Researcher: The target is a DUF7674 domain-containing protein from Flavobacteriales.

Target sequence: MKNNNWTNLVDGKMNPNEYYSEMITEFPILKNEIENEEPEMVHFRMEIFSSYNIEQIKTKKHSELKRCFEFQESRIEKLNHELINAMNVSYCESLLLGECAKEMADIKELMTPKLKRFYEEYGKYYEELTKS

Starting nanobody, numbered sequentially along the chain: QVQLVETGGGLVQAGGSLRLSCVASGGTLSSYSMGWFRQAPGKERDFVAGILRISGYQYYQDSVKGRFTISRDNAKNTVYLQMNSLKPEDTAVYYCKAFPTWSPDPSESDSVWGRGTLVTVSS

Structure prediction before any mutation:
Amino acid sequence: MKNNNWTNLVDGKMNPNEYYSEMITEFPILKNEIENEEPEMVHFRMEIFSSYNIEQIKTKKHSELKRCFEFQESRIEKLNHELINAMNVSYCESLLLGECAKEMADIKELMTPKLKRFYEEYGKYYEELTKS
Amino acid sequence: QVQLVETGGGLVQAGGSLRLSCVASGGTLSSYSMGWFRQAPGKERDFVAGILRISGYQYYQDSVKGRFTISRDNAKNTVYLQMNSLKPEDTAVYYCKAFPTWSPDPSESDSVWGRGTLVTVSS
């Protein structure tokens, strides 16, 4: 049974192989870590990118952080179902709940428009999920 | 470097239950997303279940959804796999894995595997 709170998003055609190939091209520093994980490990590959983003937040490398946000922004409407799920539960959740959670009030203002909306929609979804 | 040890495997009849444990030493389990994999004889190692380090969000391969539950007890430095309604097709060596996060130190970026524990499900 699928979790469908993202069903208002149109599934795109970009698959994980394309997405992570483009990520490695843009961020070669991540190549070995991503390739050490099997292609089917879509969520765990995304956590590698999330932790890279978090390192840029921790070290205040905002120029590199903006490059990370731009990478996501240009692809966010193209992602297939698997990648959309990984964007929610691996990328957005890591930012929302991880070690830089309290910085995110300021950091989200550095996000590009579509990514910021996606991030904030996940935050509302997460609040609904945990209200019980 | 973190080391992982699985326990709890054994022989069980179809329809039965087992709980596997994966205990971490030499590191803190809460620093890792964790997964269970299995390898049946003559097959490749397949993903079974995973749990994200921050939220505890859980994933399952479709064939085990509703039957298996992954969980984590950070105070005991342990991740569990509760396996219910076992089938002969679940027979495999089960491995736990600690997934790395990205680090400026490349030596901290390697995943870690346990040694495995055998689960045999008889009809």

Modeller: All structures and binding effects discussed here are computed predictions, not measurements.

Researcher: The first trial is L52F in the binder's CDR2, where leucine rests against the target's F44 and V89. What does it do to complex formation?

Modeller: Complex formation is predicted to be disfavoured. Phenylalanine keeps both neighbours and also reaches the target's H43 and S90, but a broader, rigid ring may fit less comfortably than leucine. The starting design remains the parent sequence.

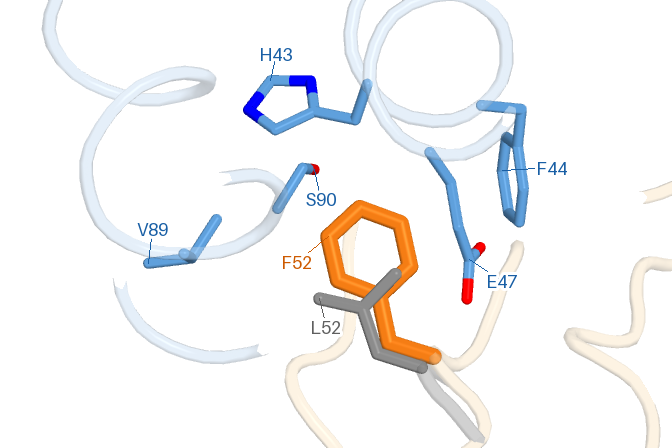
L52F near the target's H43, F44, V89 and S90, with the old side chain gray, the new one orange and target residues blue. Dashes in these pictures mark polar contacts in a single prediction; the discussion ignores those that don't recur across predictions.

Researcher: Say we put P104Y into CDR3, where proline lies against the target's E55. Gain, loss, or no real change?

Modeller: No real change is predicted. Tyrosine keeps that contact and hydrogen-bonds to the target's Q56, perhaps gaining little over the bonds both could make with water. Proline stays.

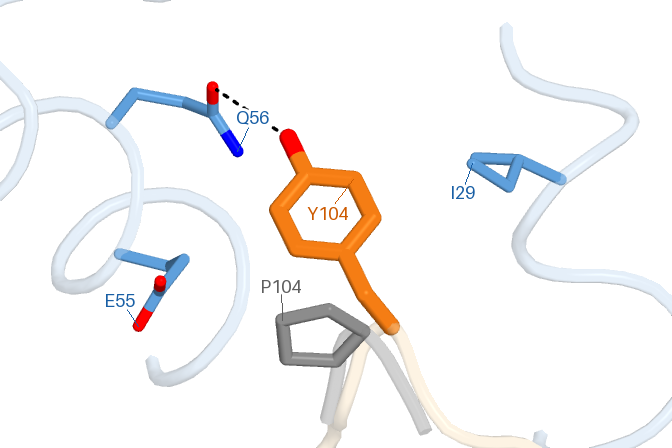
P104Y with the target's I29, E55 and Q56.

Researcher: The binder's R53, in CDR2, only grazes the target's E47 and E99. Would swapping the parent sequence for R53K improve our hit?

Modeller: No, it is predicted to be a lateral change. Lysine retains the positive charge and just brushes E47. Neighbouring contacts rearrange a little, but neither side chain seems to contribute much in this pose, so arginine stays.

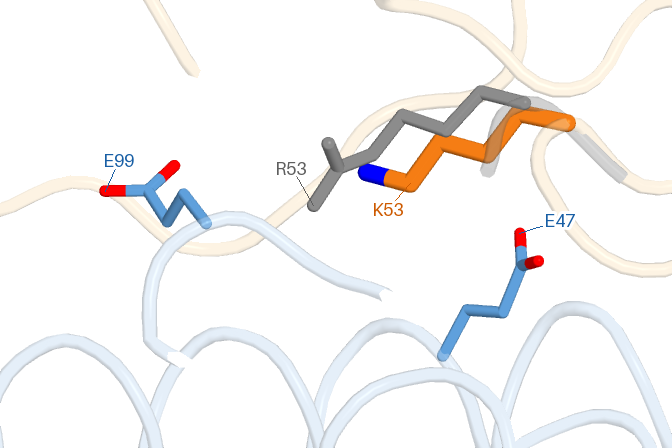
R53K with the target's E47 and E99.

Researcher: How does R53Y, replacing the same lightly engaged arginine, compare with the parent sequence?

Modeller: It probably matches it. Tyrosine also hardly meets the target's E47, while the binder's L52 picks up the target's S90. Even the charge at position 53 appears dispensable in this background. The edit is not kept.

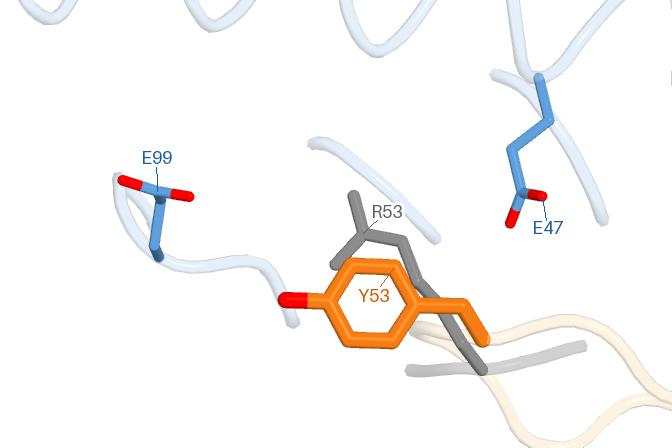
R53Y beside the target's E47 and E99.

Researcher: In CDR3, the binder's K97 forms a salt bridge with the target's E37. What is the outlook for the complex with K97H?

Modeller: Complex formation is predicted to be unaffected. Histidine hydrogen-bonds to E37, which suggests that a polar partner can serve without a full positive charge. Lysine stays.

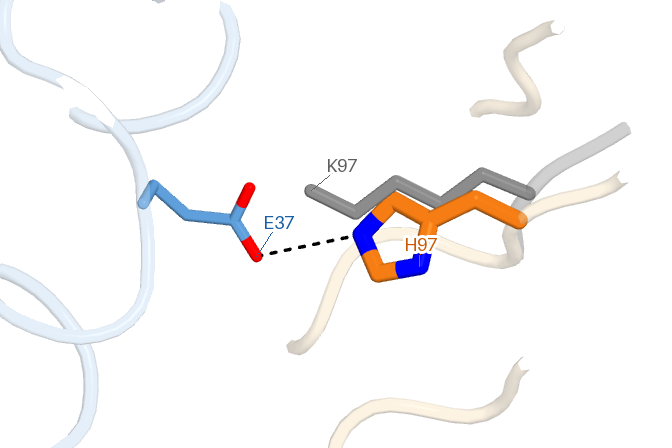
K97H with the target's E37.

Researcher: Suppose we make S55D in CDR2, where serine sits against the target's E93. Does binding rise, fall or hold?

Modeller: A loss is predicted. Aspartate still touches E93, placing two negative charges close together, and their repulsion is the likely cost. The parent sequence keeps serine.

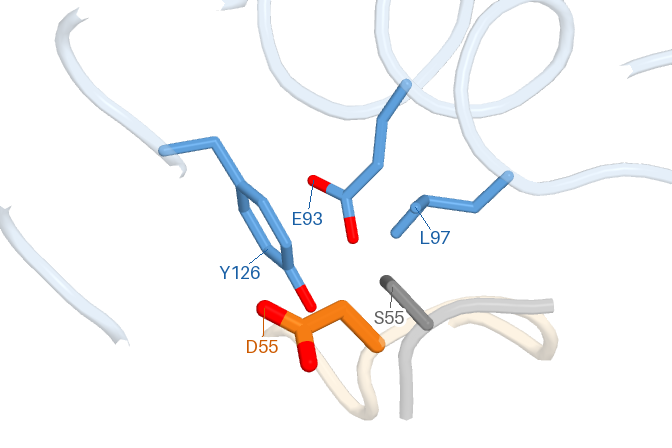
S55D with the target's E93, L97 and Y126.

Researcher: The binder's G50, in CDR2, makes only glancing contact with the target's F44. Would G50S be an improvement?

Modeller: No, a large setback is predicted. The complex cannot be modelled with confidence, so there are no new contacts to interpret. Glycine may leave room for F44 or allow a backbone shape that serine resists. It stays.

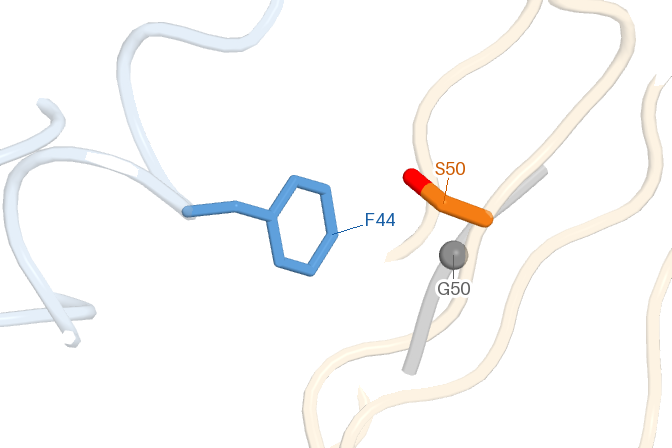
G50S and the target's F44.

Researcher: Evaluate I54Y in CDR2, where isoleucine packs against the target's S94 and L97.

Modeller: It probably outperforms the parent sequence. Tyrosine holds both contacts and extends to the target's G98. Glycine has no side chain, so a flat ring can lie close to the backbone there, plausibly burying more surface. I54Y joins the parent sequence.

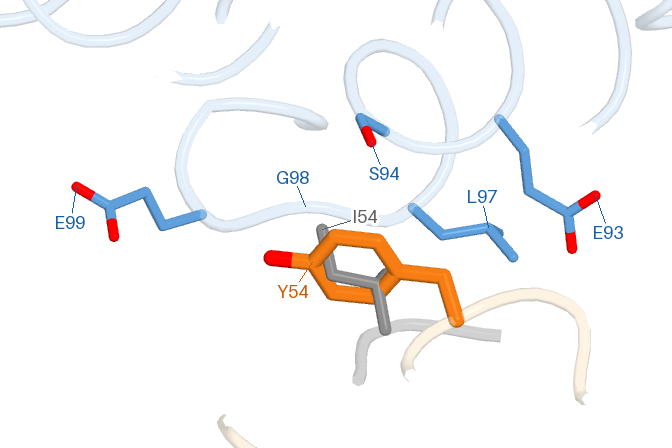
I54Y with the target's E93, S94, L97, G98 and E99.

Researcher: The binder's Y59, at the end of CDR2, now lies against the target's H43 and F44 and hydrogen-bonds to H43 and N85. How does Y59F affect complex formation?

Modeller: Complex formation is predicted to be favoured. Phenylalanine gives up the hydrogen bonds but keeps the ring against H43 and F44. The hydroxyl's bonds may not have repaid the cost of removing it from water, though the contacts alone do not settle that. Y59F is carried forward.

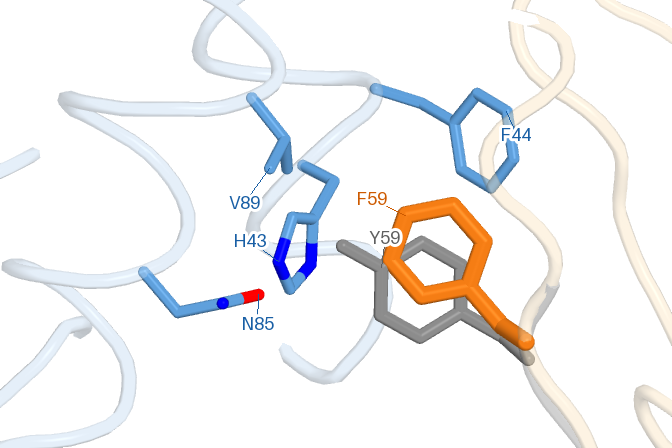
Y59F among the target's H43, F44, N85 and V89.

Researcher: Say we introduce S55Q, replacing a binder serine that now both touches and hydrogen-bonds to the target's E93. Gain, loss, or neither?

Modeller: A predicted gain. Position 55 hydrogen-bonds to E93 through backbone, and the longer side chain reaches the target's L97 and Y126. Glutamine likely adds packing without the repulsion aspartate brought. The binder's R53 also forms a salt bridge with the target's E47, which may contribute. The parent sequence now carries I54Y/S55Q/Y59F.

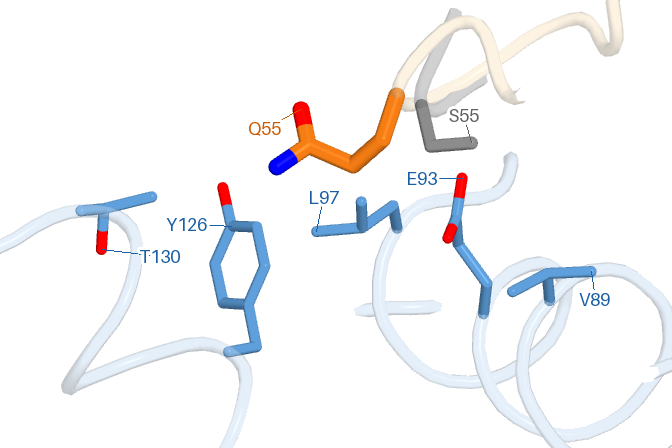
S55Q with the target's V89, E93, L97, Y126 and T130.

Researcher: In this background, the binder's L52 contacts the target's H43, F44 and V89. Would switching to L52F improve our hit?

Modeller: No, the prediction is a setback. The ring keeps V89 but leaves H43 and F44 for the target's E47, S90 and E93. Trading aromatic neighbours for polar ones may hurt, and the losses in both backgrounds suggest that leucine's shape fits better. Leucine stays.

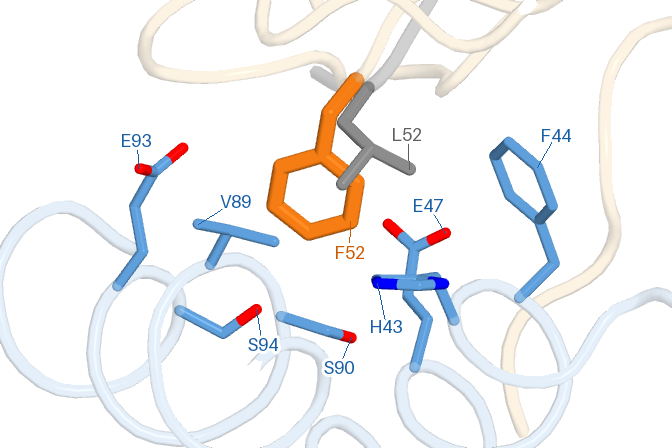
L52F with the target's H43, F44, E47, V89, S90 and E93.

Researcher: The binder's Y54 now covers the target's E93, S94, L97 and G98. How does Y54K measure up?

Modeller: It probably underperforms the parent sequence by a wide margin. Lysine only skims E93 and loses the other contacts. A positive charge near an acid apparently cannot replace the ring's packing, so tyrosine stays.

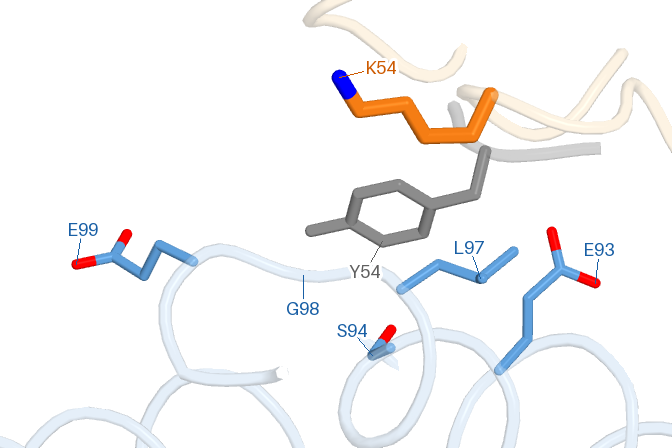
Y54K with the target's E93, S94, L97 and G98.

Researcher: And what happens to the complex with Y54A, replacing that same ring?

Modeller: Complex formation is predicted to be strongly disfavoured. Alanine reaches only the target's E93, and the binder's R53 loses its salt bridge. Taken with isoleucine and lysine, this suggests the site needs a bulky side chain that lies against the target's S94 and L97. The edit is dropped.

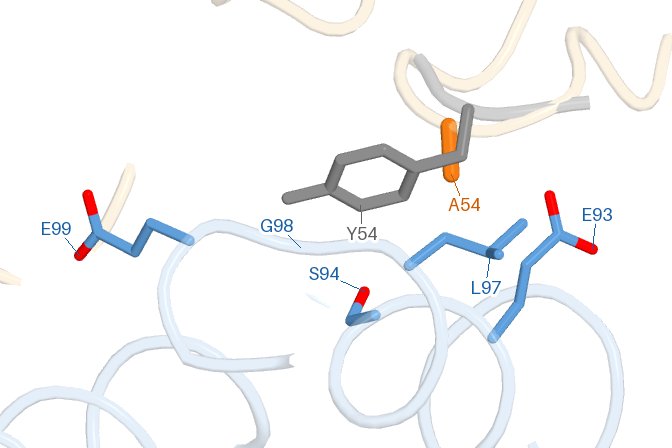
Y54A beside the target's E93, S94, L97 and G98.

Researcher: Say we make S109T in CDR3, where serine touches the target's E33. Any change in binding?

Modeller: No real change is expected. Threonine keeps the contact and hydrogen-bonds to E33, as serine did in the starting design. The two small hydroxyl side chains seem interchangeable here, and serine stays.

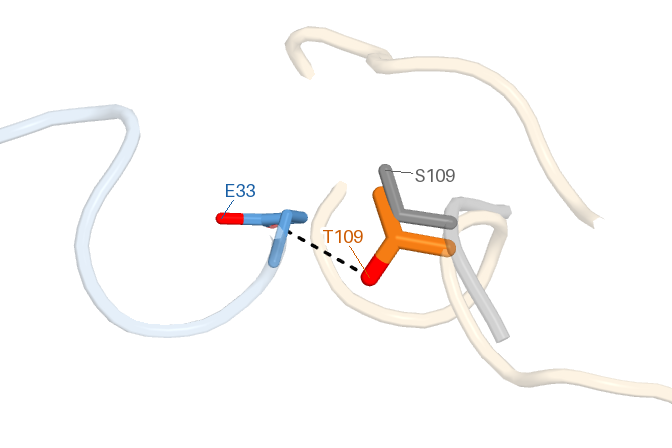
S109T with the target's E33.

Researcher: The binder's F99, in CDR3, rests on the target's E37 and F44. Would F99R be a step up?

Modeller: No, it is predicted to be a major setback. Arginine keeps both contacts, forms salt bridges with the target's E37 and E47, and hydrogen-bonds to the F44 backbone. However, the binder's T101 and W102 lose their hold on the target's S51. Burying a charge and disturbing the loop may cost more than the new bonds return. Phenylalanine stays.

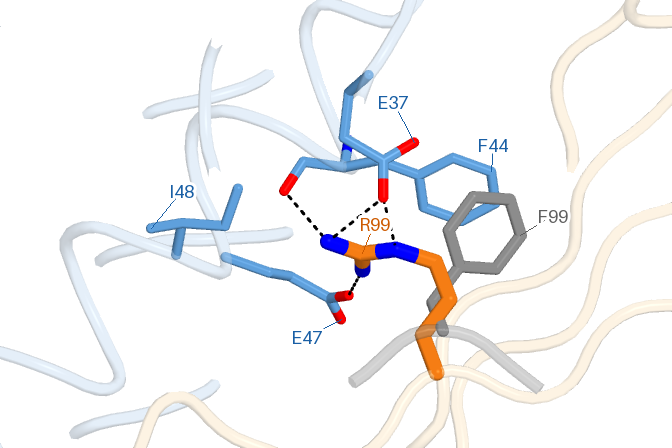
F99R among the target's E37, F44, E47 and I48.

Researcher: Assess S33D in CDR1, where serine touches the target's F44 and hydrogen-bonds to its E47.

Modeller: It probably falls far short of the parent sequence. Aspartate still meets F44, but a hydrogen bond to E47 gives way to neighbouring negative charges. The pose shifts and the binder's W102 loses the target's I48, plausibly because of that repulsion. Serine stays.

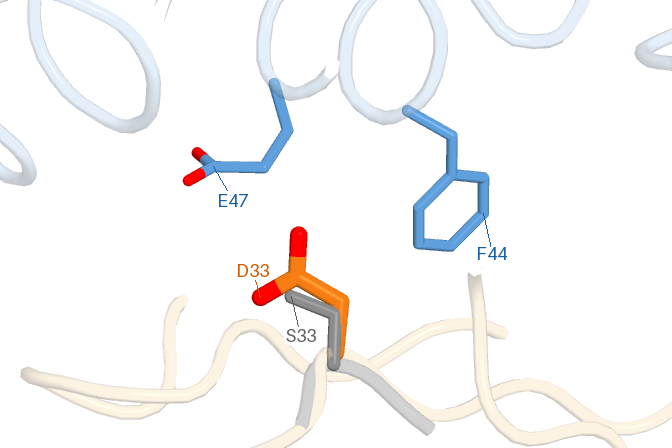
S33D with the target's F44 and E47.

Researcher: What does K97L do to complex formation, given the binder lysine's salt bridge with the target's E37?

Modeller: Complex formation is predicted to be heavily disfavoured. Leucine finds no stable contact with the target, and the pose moves. Since histidine was tolerated, the likely problem is leaving E37 without a polar partner at this position. Lysine is retained.

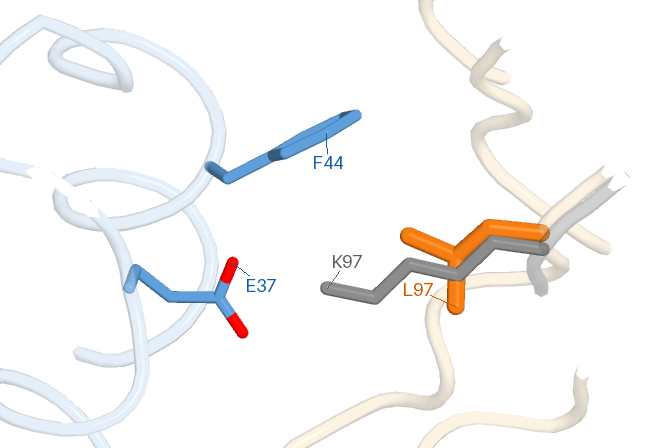
K97L with the target's E37 and F44.

Researcher: Say we make R53N, now that the binder's arginine pairs with the target's E47. Gain, loss, or no real change?

Modeller: A large loss is predicted. Asparagine is short and neutral, and scarcely reaches the target's E47 or E93. The binder's W102 also loses the target's I48. Lysine and tyrosine were tolerated before the salt bridge appeared, so this position may have become important as its neighbours changed, although asparagine was not tried in the earlier background. Arginine stays.

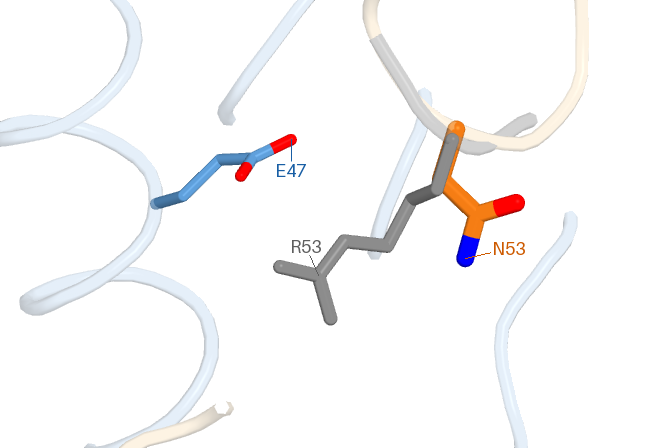
R53N with the target's E47.

Researcher: Which design comes out best overall?

Modeller: The one carrying I54Y/S55Q/Y59F, all in CDR2. It is predicted to bind far better than the starting design, and its interface is modelled with confidence.

Final sequence: QVQLVETGGGLVQAGGSLRLSCVASGGTLSSYSMGWFRQAPGKERDFVAGILRYQGYQFYQDSVKGRFTISRDNAKNTVYLQMNSLKPEDTAVYYCKAFPTWSPDPSESDSVWGRGTLVTVSS

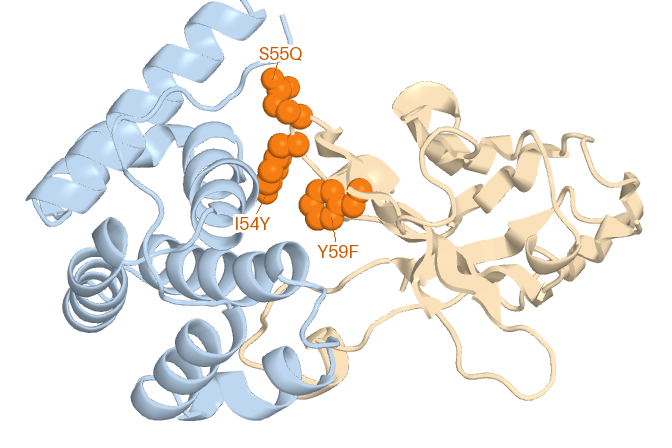
The final complex, with the target pale blue, the binder pale orange and the side chains changed by I54Y/S55Q/Y59F as orange spheres.

Researcher: What does this target want from a binder?

Modeller: The predictions favour well-fitted nonpolar packing, with polar partners for particular acids. Around the target's F44, they favour leucine at binder position 52 and phenylalanine at 59 and 99, with glycine kept at 50. Along the target's stretch from E93 to G98, they favour a broad ring at binder position 54 and a long, neutral glutamine at 55, which also reaches the target's Y126.

The target's E37 is best met by lysine or histidine at binder position 97, and its E47 by serine at 33 and, in the final background, arginine at 53. The binder's W102 spans a broad patch including the target's I29, L30, I48 and Y52, though no edit tests it. Binder positions 104 and 109 tolerate the edits tried without a predicted gain.

The predictions argue against acids facing the target's E47 or E93, phenylalanine at binder position 52, lysine or alanine at 54, and leucine at 97. Although the target surface is acidic, arginine in place of the binder's F99 also fares badly, so extra salt bridges do not by themselves promise stronger predicted binding.